# Antibody variants against a RelE/ParE family toxin

The target is a type II toxin-antitoxin system RelE/ParE family toxin from Bacteroidota.

Target sequence: MSYPIFWSDEAIRNLETILSYLSTKWTEKEASSFKARLAEQLSIISKFPTVFPVSPSVPRLRKAVLTKQTIIFYEFRDQHIYIAYLFESRQNPDKVS

Starting antibody Fv, numbered sequentially along each chain: VH: QVQLVESGGGVVQPGRSLRLSCASSGFDFSKYRMHWVRQPPGKGLEWVAFINSGGNLKYYSDSVKGRFTISRDNSKNTVYLQMNSLRAEDTALYYCARLPVVVLNPLEESYWGQGTLVTVSS VL: EIVLTQSPSSLSASVQDRVTITCRASQVIFTPIAWFQQKPGKAPKLLIYATDFLDSGVPSRFRGSGSGTDFTLTISSLQPEDFATYYCQQSDIFEVTFGGGTKVDIK

Here is the predicted structure of the unmutated complex.
């Protein structure tokens, strides 16, 4: 059974920023690779929403590592998956929440 | 209150260009992603293009990629569609729109203009 | 690329009929879908977002449901103002797809 995924406005803005950064500062191939990894990880989250551990610092949220630089923070609640935000270390290395 | 007003449509020959504009008011345009959606006469809706709030991320349908360019000027609250190398199959009513993508709370809202008609014929 | 297939493409119904429209995605989609109503000469109007939430001011006779690849819009008791064309829509990140539409005509 797959559960629907909803994105917060913040998470969408995070994704826009990451994709723009990768295509501008790296390559279009890097941006495409990121989208492919994201789709794969979202597929896993959709099928197994509790497989990733709860974040100690934000107990309501689960952490799914996407790459060494990108973490997906999400909540599984009432059979729905909510993407709260994406953390990307390459853009704000000093601001981790 | 929210208004989206498209302009720039008309009748053109195949291979020619047109530039569509969509003026917006009643919301903080600089915070919103914008889309172009077209509808051939008597047919269904077809998504055309996307631009993010900052204008630095753009996507296009395969049917227009390489020919059309979406852009925005946040100081003028306006989104544009530059349509080059027009074909008969580009004939449609062109809408600019905010489409639902995100977030249960606050409720997603969708706003569409009235559309501007582009006719590509010999 | 995701294709949304709506069925039926058209139907005729009477006032107070129950109408069900389906939208099938060519693969599992991870973002919820929306449903739009369009009357002749008018821009589309959002009815349902996030698969099953009614937009502001939409009558409760409209109901959305589904997950994965199969989604439905149901009108429990069709009213004269409901004769229109209905479209499903999804977003794959920022790339949008519409279904082909379902025209609901008065019998």
């Amino acid at each position: 059974m797959s559960y629907p995924i909803f994105w917060s406005d913040e998470a969408i803005r995070n994704l826009e920023t990451i994709l723009s950064y990768l295509s501008t500062k790296w390559t279009e191939k890097e941006a495409s690779s990121f989208k492919a990894r994201l789709a794969e990880q979202l597929s896993i989250i959709s099928k197994f929403p509790t497989v990733f551990p709860v974040s100690p610092s934000v107990p309501r949220l689960r952490k799914a590592v996407l790459t060494k630089q990108t973490i997906i923070f999400y909540e599984f609640r009432d059979q729905h998956i909510y993407i709260a935000y994406l953390f990307e270390s390459r853009q704000n290395p000093d601001k981790v929440s | 209150q929210v208004q989206l007003v498209e302009s720039g449509g008309g009748v053109v020959q195949p291979g020619r260009s047109l530039r569509l504009s969509c003026a917006s008011s009643g919301f903080d345009f600089s915070k919103y992603r914008m889309h172009w959606v077209r509808q051939p006469p008597g047919k269904g809706l077809e998504w055309v293009a996307f631009i993010n709030s900052g204008g630095n991320l753009k996507y296009y349908s395969d049917s227009v990629k390489g020919r059309f360019t979406i852009s925005r000027d946040n100081s003028k609250n306006t989104v544009y569609l530059q349509m080059n190398s027009l074909r008969a199959e580009d004939t449609a009513l062109y809408y600019c729109a905010r489409l639902p993508v995100v977030v249960l709370n606050p409720l997603e809202e969708s706003y569409w203009g009235q559309g501007t008609l582009v006719t590509v014929s010999s | 690329e995701i294709v949304l297939t709506q069925s039926p493409s058209s139907l005729s119904a009477s006032v107070q009929d129950r109408v069900t429209i389906t939208c099938r995605a060519s693969q599992v989609i991870f973002t919820p879908i929306a449903w739009f109503q369009q009357k002749p000469g008018k821009a589309p109007k959002l009815l349902i977002y996030a698969t099953d939430f009614l937009d502001s001011g939409v009558p409760s006779r409209f109901r959305g449901s589904g997950s994965g690849t199969d989604f439905t819009l149901t009108i429990s008791s069709l009213q004269p103002e409901d004769f229109a064309t209905y479209y499903c829509q999804q977003s794959d990140i920022f790339e949008v797809t519409f279904g082909g539409g379902t025209k609901v005509d008065i019998k």

All structures and effects on binding described here come from computation, not from experiment.

## The heavy-chain loops and their light-chain neighbours

Problem: Heavy-chain S53 grazes target E16, and heavy-chain V103 shares a backbone hydrogen bond with target W7. What follows from S to R at position 53 and V to T at position 103?

Solution: Predicted affinity rises, and this variant becomes the reference. R53 forms a salt bridge with target D9 and rests against R13 despite their like charges, while T103 makes only light contacts. Arginine may suit this mixed-charge patch, though neither change is tested alone.

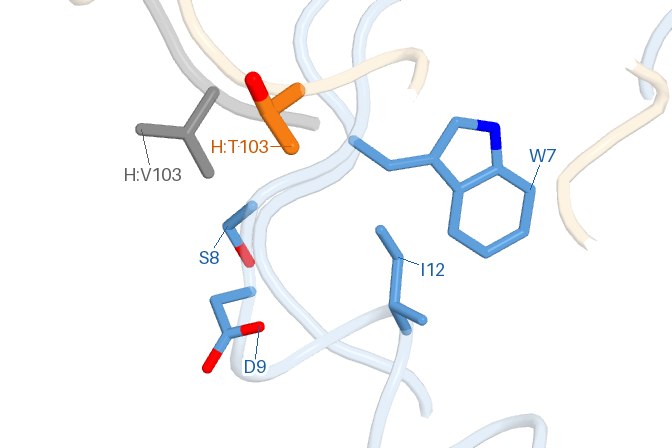
Heavy-chain V to T at position 103 near target W7 and I12, with old side chains gray, new ones orange and target residues blue. Throughout, dashed lines are the polar contacts of just the one model drawn; the text counts only contacts that most of the models share.

Problem: Heavy-chain V102 bonds to the target's W7 backbone. Light-chain F30 bonds to the I5 backbone and touches I5, L42, S43 and S46. What about V to M at position 102 with F to Y at position 30?

Solution: The ranking hardly moves, so the reference stays. Both backbone bonds survive. M102 adds packing on target W7 and I12, but Y30 leaves S43 and S46, so gains and losses may cancel.

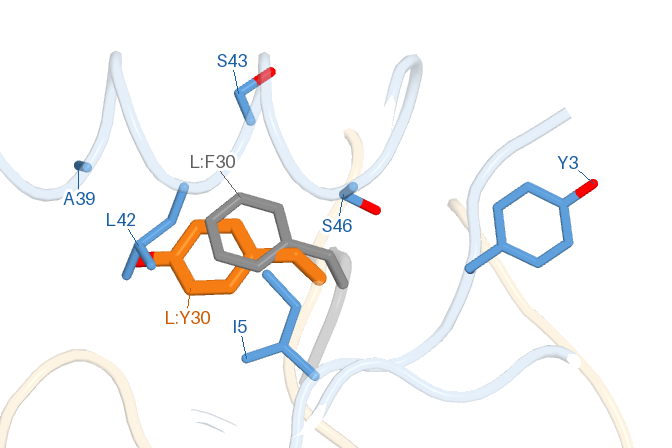
Light-chain F to Y at position 30 beside target I5, L42 and S43.

Problem: Heavy-chain N56 hydrogen-bonds to target S20. Heavy-chain L104 contacts S8, Y82 and the W7 backbone. How do N to Y at position 56 and L to Y at position 104 fare?

Solution: Predicted affinity holds level, and neither is kept. Y104 gains contacts, including a bond to the target's I83 backbone, while Y56 trades its hydrogen bond for packing. More contact need not mean a better rank.

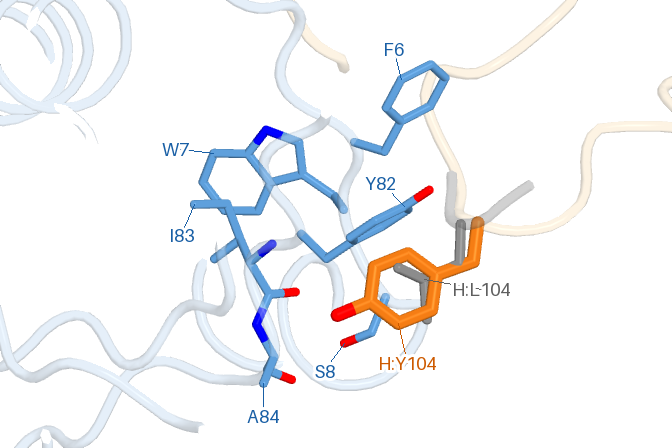
Heavy-chain L to Y at position 104 near target F6, Y82 and I83.

Problem: Heavy-chain Y59 brushes target L19 and K35, and light-chain F94 lies against L15, E16 and L19. What comes of Y to G at position 59 and F to W at position 94?

Solution: The pair is predicted to weaken binding greatly and is dropped. G59 loses contact, W94 reaches target K35 and L38, and the salt bridge from light-chain E95 to K35 disappears. Removing one ring and enlarging another probably upsets the fit around K35.

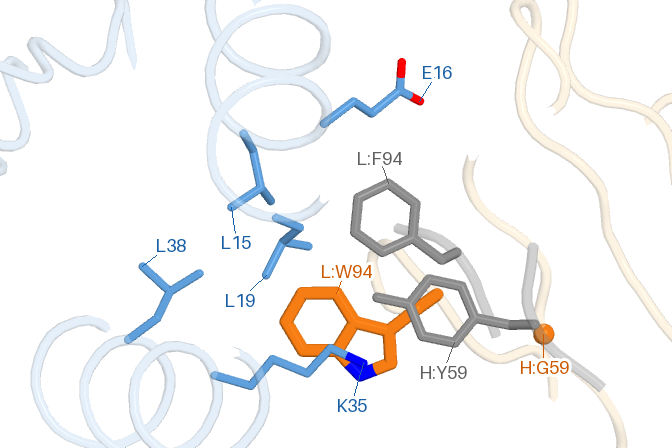
Light-chain F to W at position 94 and heavy-chain Y to G at position 59 near target L19 and K35.

Problem: Heavy-chain G54 has no lasting target contact, while light-chain F30 touches I5, L42, S43 and S46. What do G to N at position 54 and F to L at position 30 bring?

Solution: This variant ranks higher and becomes the reference. L30 retains target L42, S43 and the I5 backbone bond, and N54 makes no stable contact. Leucine may fit more easily, or asparagine may shape its loop; the contacts do not decide.

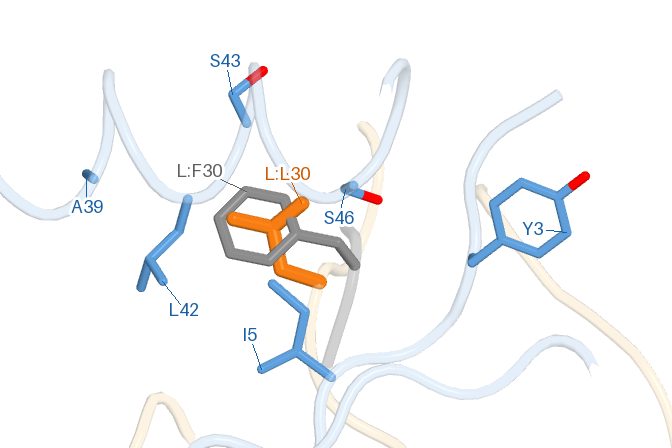
Light-chain F to L at position 30 beside target I5, L42 and S43.

## The target's first strand and the adjoining helix

Problem: Heavy-chain V102 packs against target W7 and bonds to its backbone, and light-chain P32 meets F6. What happens with V to I at position 102 and P to W at position 32?

Solution: The changes are expected to hurt, so the reference stands. W32 still meets target F6, but I102 loses the backbone bond, and light-chain I93 leaves W7 and I12. The extra bulk may displace the loops along the strand.

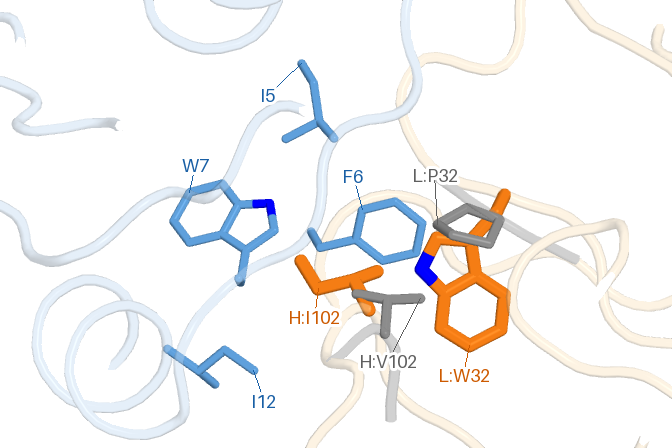
Heavy-chain V to I at position 102 and light-chain P to W at position 32 near target F6 and W7.

Problem: Heavy-chain R33 forms salt bridges with target D9 and E16, and heavy-chain R53 leans on R13. What is the effect of R to E at position 33 and R to Y at position 53?

Solution: Predicted affinity falls steeply, and both are discarded. Y53 touches target R13 and E16, but E33 places a negative charge beside E16, and the antibody shifts. Replacing two salt bridges with repulsion is a likely cause.

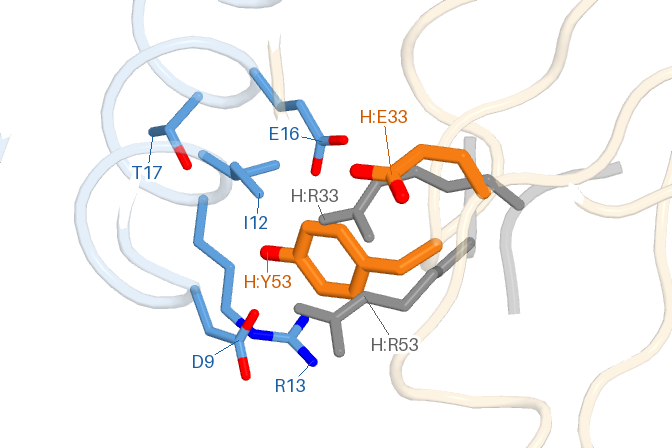
Heavy-chain R to Y at position 53 and R to E at position 33 near target D9, R13 and E16.

Problem: Light-chain L30 contacts target L42, S43 and the I5 backbone, while light-chain F53 has no regular partner. What about L to Y at position 30 with F to K at position 53?

Solution: The variant ranks about level with the reference, which stays. Y30 packs against target I5 and S46 instead, and K53 remains unengaged. The preserved backbone bond may matter more than the exact packing.

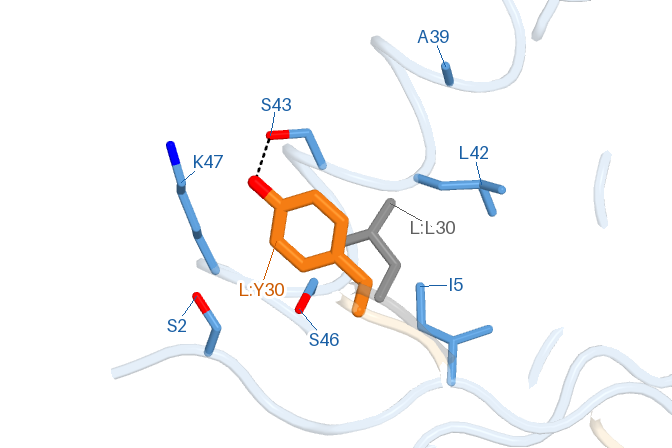
Light-chain L to Y at position 30 near target I5 and S46.

Problem: Heavy-chain L104 rests on target F6 and Y82, and light-chain P32 also touches F6. How do L to R at position 104 and P to L at position 32 compare?

Solution: They are predicted to destabilize the complex and are left behind. Both keep their partners, yet light-chain L30 loses its bond to target I5. Proline's rigidity may help position that loop.

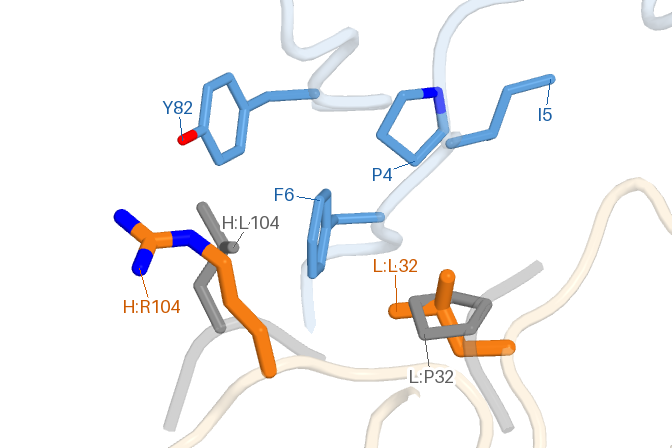
Heavy-chain L to R at position 104 and light-chain P to L at position 32 near target F6 and Y82.

Problem: Heavy-chain L104 touches target F6 and Y82, whereas heavy-chain E108 has no persistent contact. What follows from L to P at position 104 and E to Y at position 108?

Solution: Predicted binding is essentially unchanged, as is the reference. P104 keeps only target Y82, and Y108 finds no partner. Position 104 seems to accept quite different shapes.

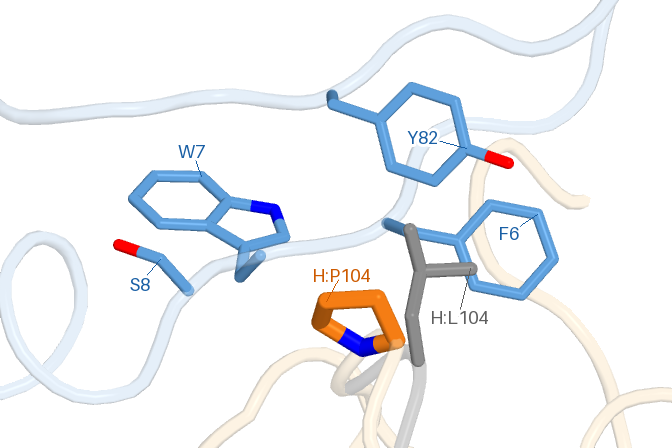
Heavy-chain L to P at position 104 near target F6 and Y82.

Problem: Heavy-chain R53 lies against target R13, and light-chain T31 skims I5 and W7. What do R to K at position 53 and T to S at position 31 do?

Solution: This variant ranks far lower and is set aside. K53 bridges to target D9 but stays near R13 without packing on it, S31 skims only I5, and heavy-chain N56 loses its bond to S20. Lysine may be a poor substitute for arginine's flat, stackable end.

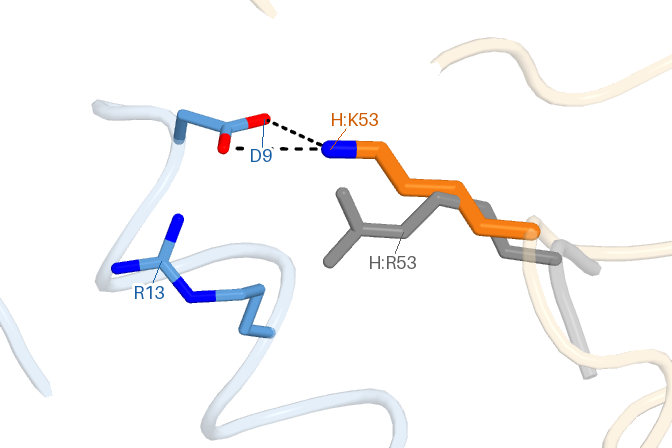
Heavy-chain R to K at position 53 near target D9 and R13.

Problem: Heavy-chain T103 touches target W7, and light-chain L30 meets L42, S43 and the I5 backbone. What comes of T to W at position 103 and L to H at position 30?

Solution: The pair is expected to hurt badly and is not kept. W103 contacts target F6 and W7, but H30 lacks the I5 bond, and light-chain I93 leaves W7 and I12. The large ring may crowd the strand.

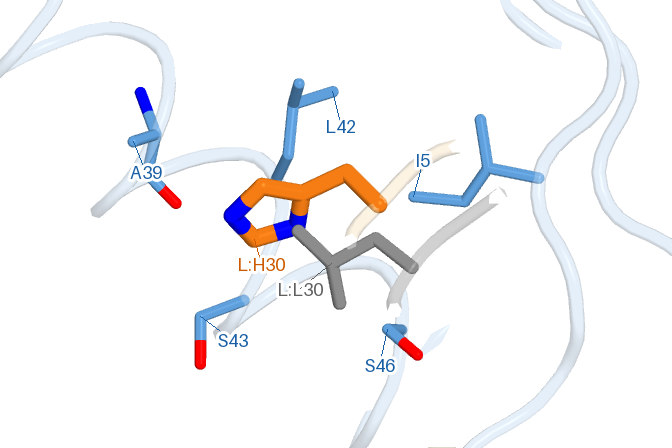
Light-chain L to H at position 30 near target I5, A39 and L42.

## The charged helix face and the surrounding contacts

Problem: Heavy-chain R33 pairs with target D9 and E16, while light-chain L30 contacts I5, L42 and S43. What happens with R to K at position 33 and L to I at position 30?

Solution: Predicted affinity falls sharply, so the reference remains. K33 forms neither salt bridge, and I30 loses the I5 backbone bond. Heavy-chain R53 picks up target E16, apparently without compensating. Positive charge alone seems insufficient at position 33.

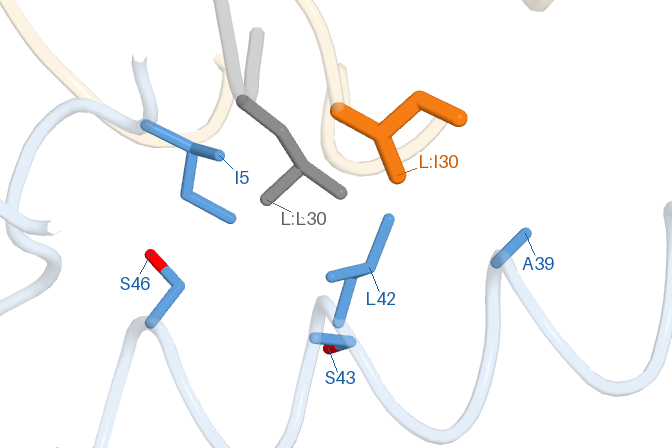
Light-chain L to I at position 30 near target I5, A39 and L42.

Problem: Heavy-chain R53 sits against target R13, and heavy-chain Y59 against K35. How do R to Y at position 53 and Y to H at position 59 fare?

Solution: The variant ranks much lower and is dropped. Its placement on the target is too uncertain for contacts to explain the result.

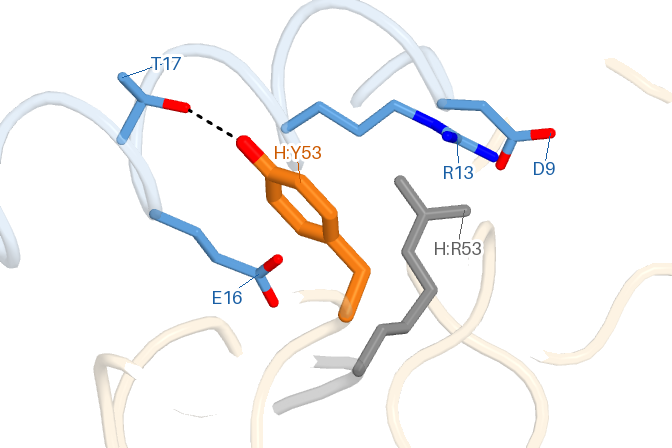
Heavy-chain R to Y at position 53 near target R13 and E16.

Problem: Heavy-chain R53 contacts target R13, and heavy-chain L104 contacts F6 and Y82. What about R to K at position 53 with L to T at position 104?

Solution: This is predicted to weaken binding substantially, and neither change is retained. K53 has no dependable contact, while T104 keeps target Y82 and bonds to the W7 backbone. Since position 104 tolerates other replacements, the lost arginine is the likelier cause.

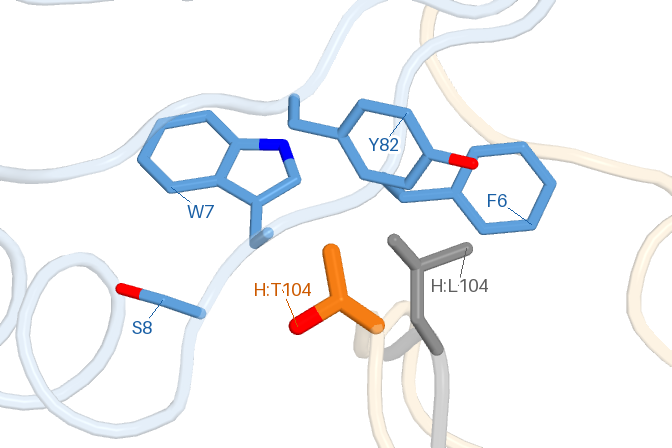
Heavy-chain L to T at position 104 near target W7 and Y82.

Problem: Heavy-chain R33 bridges target D9 and E16, and heavy-chain Y59 touches K35. What results from R to Q at position 33 and Y to W at position 59?

Solution: They are predicted to destabilize the complex severely and are discarded. W59 still touches target K35, but Q33 only grazes E16. Losing the two salt bridges plausibly drives the decline.

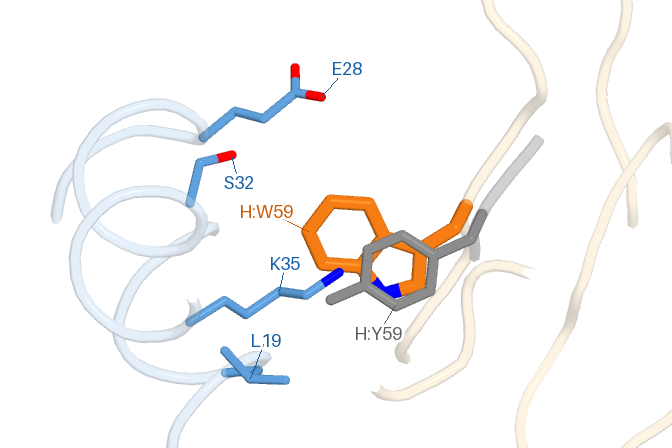
Heavy-chain Y to W at position 59 near target L19 and K35.

Problem: Light-chain V28 just reaches target S2, and light-chain A50 just reaches F6. What do V to R at position 28 and A to M at position 50 bring?

Solution: The variant ranks lower, leaving the reference in place. R28 hydrogen-bonds to target S2 and M50 packs against F6, gains that do not explain the decline.

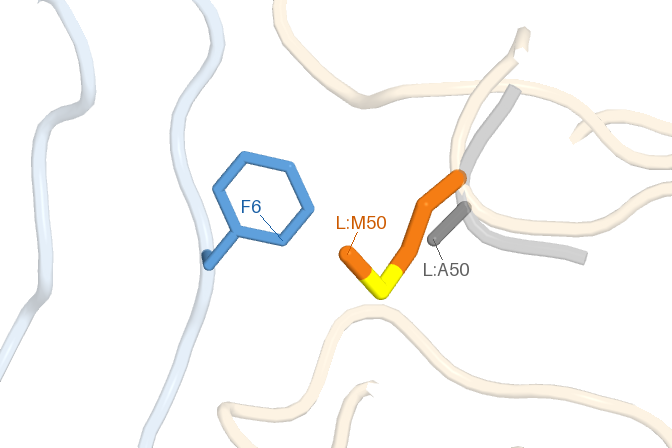
Light-chain A to M at position 50 beside target F6.

Problem: Heavy-chain R33 pairs with target D9 and E16, and heavy-chain L57 covers E16 and L19. What follows from R to V at position 33 and L to V at position 57?

Solution: Predicted affinity falls a long way, and neither is adopted. No reliable binding arrangement emerges, though valine at position 33 cannot supply salt bridges.

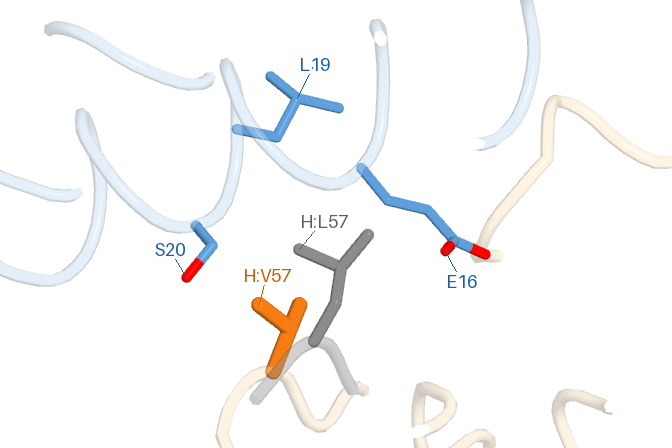
Heavy-chain L to V at position 57 near target E16 and L19.

## The whole interface

The best design carries heavy-chain R53, N54 and T103 with light-chain L30. It ranks far higher than the start, and its interface is modelled with confidence.

Its sequence: VH: QVQLVESGGGVVQPGRSLRLSCASSGFDFSKYRMHWVRQPPGKGLEWVAFINRNGNLKYYSDSVKGRFTISRDNSKNTVYLQMNSLRAEDTALYYCARLPVVTLNPLEESYWGQGTLVTVSS VL: EIVLTQSPSSLSASVQDRVTITCRASQVILTPIAWFQQKPGKAPKLLIYATDFLDSGVPSRFRGSGSGTDFTLTISSLQPEDFATYYCQQSDIFEVTFGGGTKVDIK

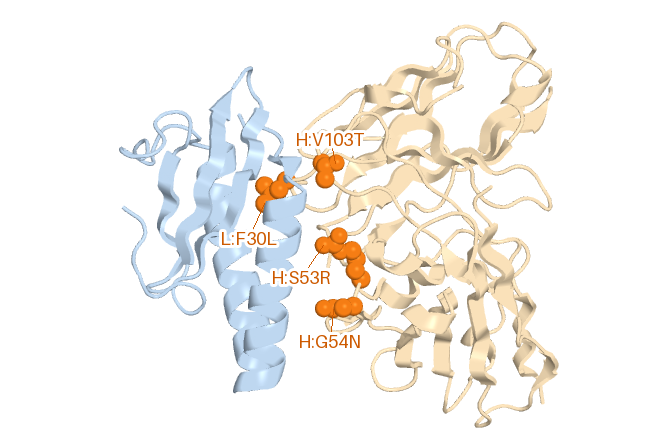
The final complex, with the target pale blue, the antibody pale orange and side chains that differ from the start as orange spheres.

Because changes come in pairs, single-position preferences are inferences. On the charged helix, the predictions favor arginine at heavy-chain 33, facing target D9 and E16, and at heavy-chain 53, against R13. Every variant replacing either ranks far lower, even with lysine. They also favor tyrosine at heavy-chain 59 beside target K35, while heavy-chain L57 and light-chain F94 supply hydrophobic cover for L19.

Along the target's first strand, the predictions favor backbone bonds from heavy-chain V102 to W7 and from light-chain 30 to I5, the latter kept with leucine, phenylalanine or tyrosine. Compact heavy-chain T103 and light-chain P32 fit here, and heavy-chain 104 is more forgiving. The predictions argue against negative charge facing target E16, tryptophan crowding the strand, and enlarging side chains merely to add contacts.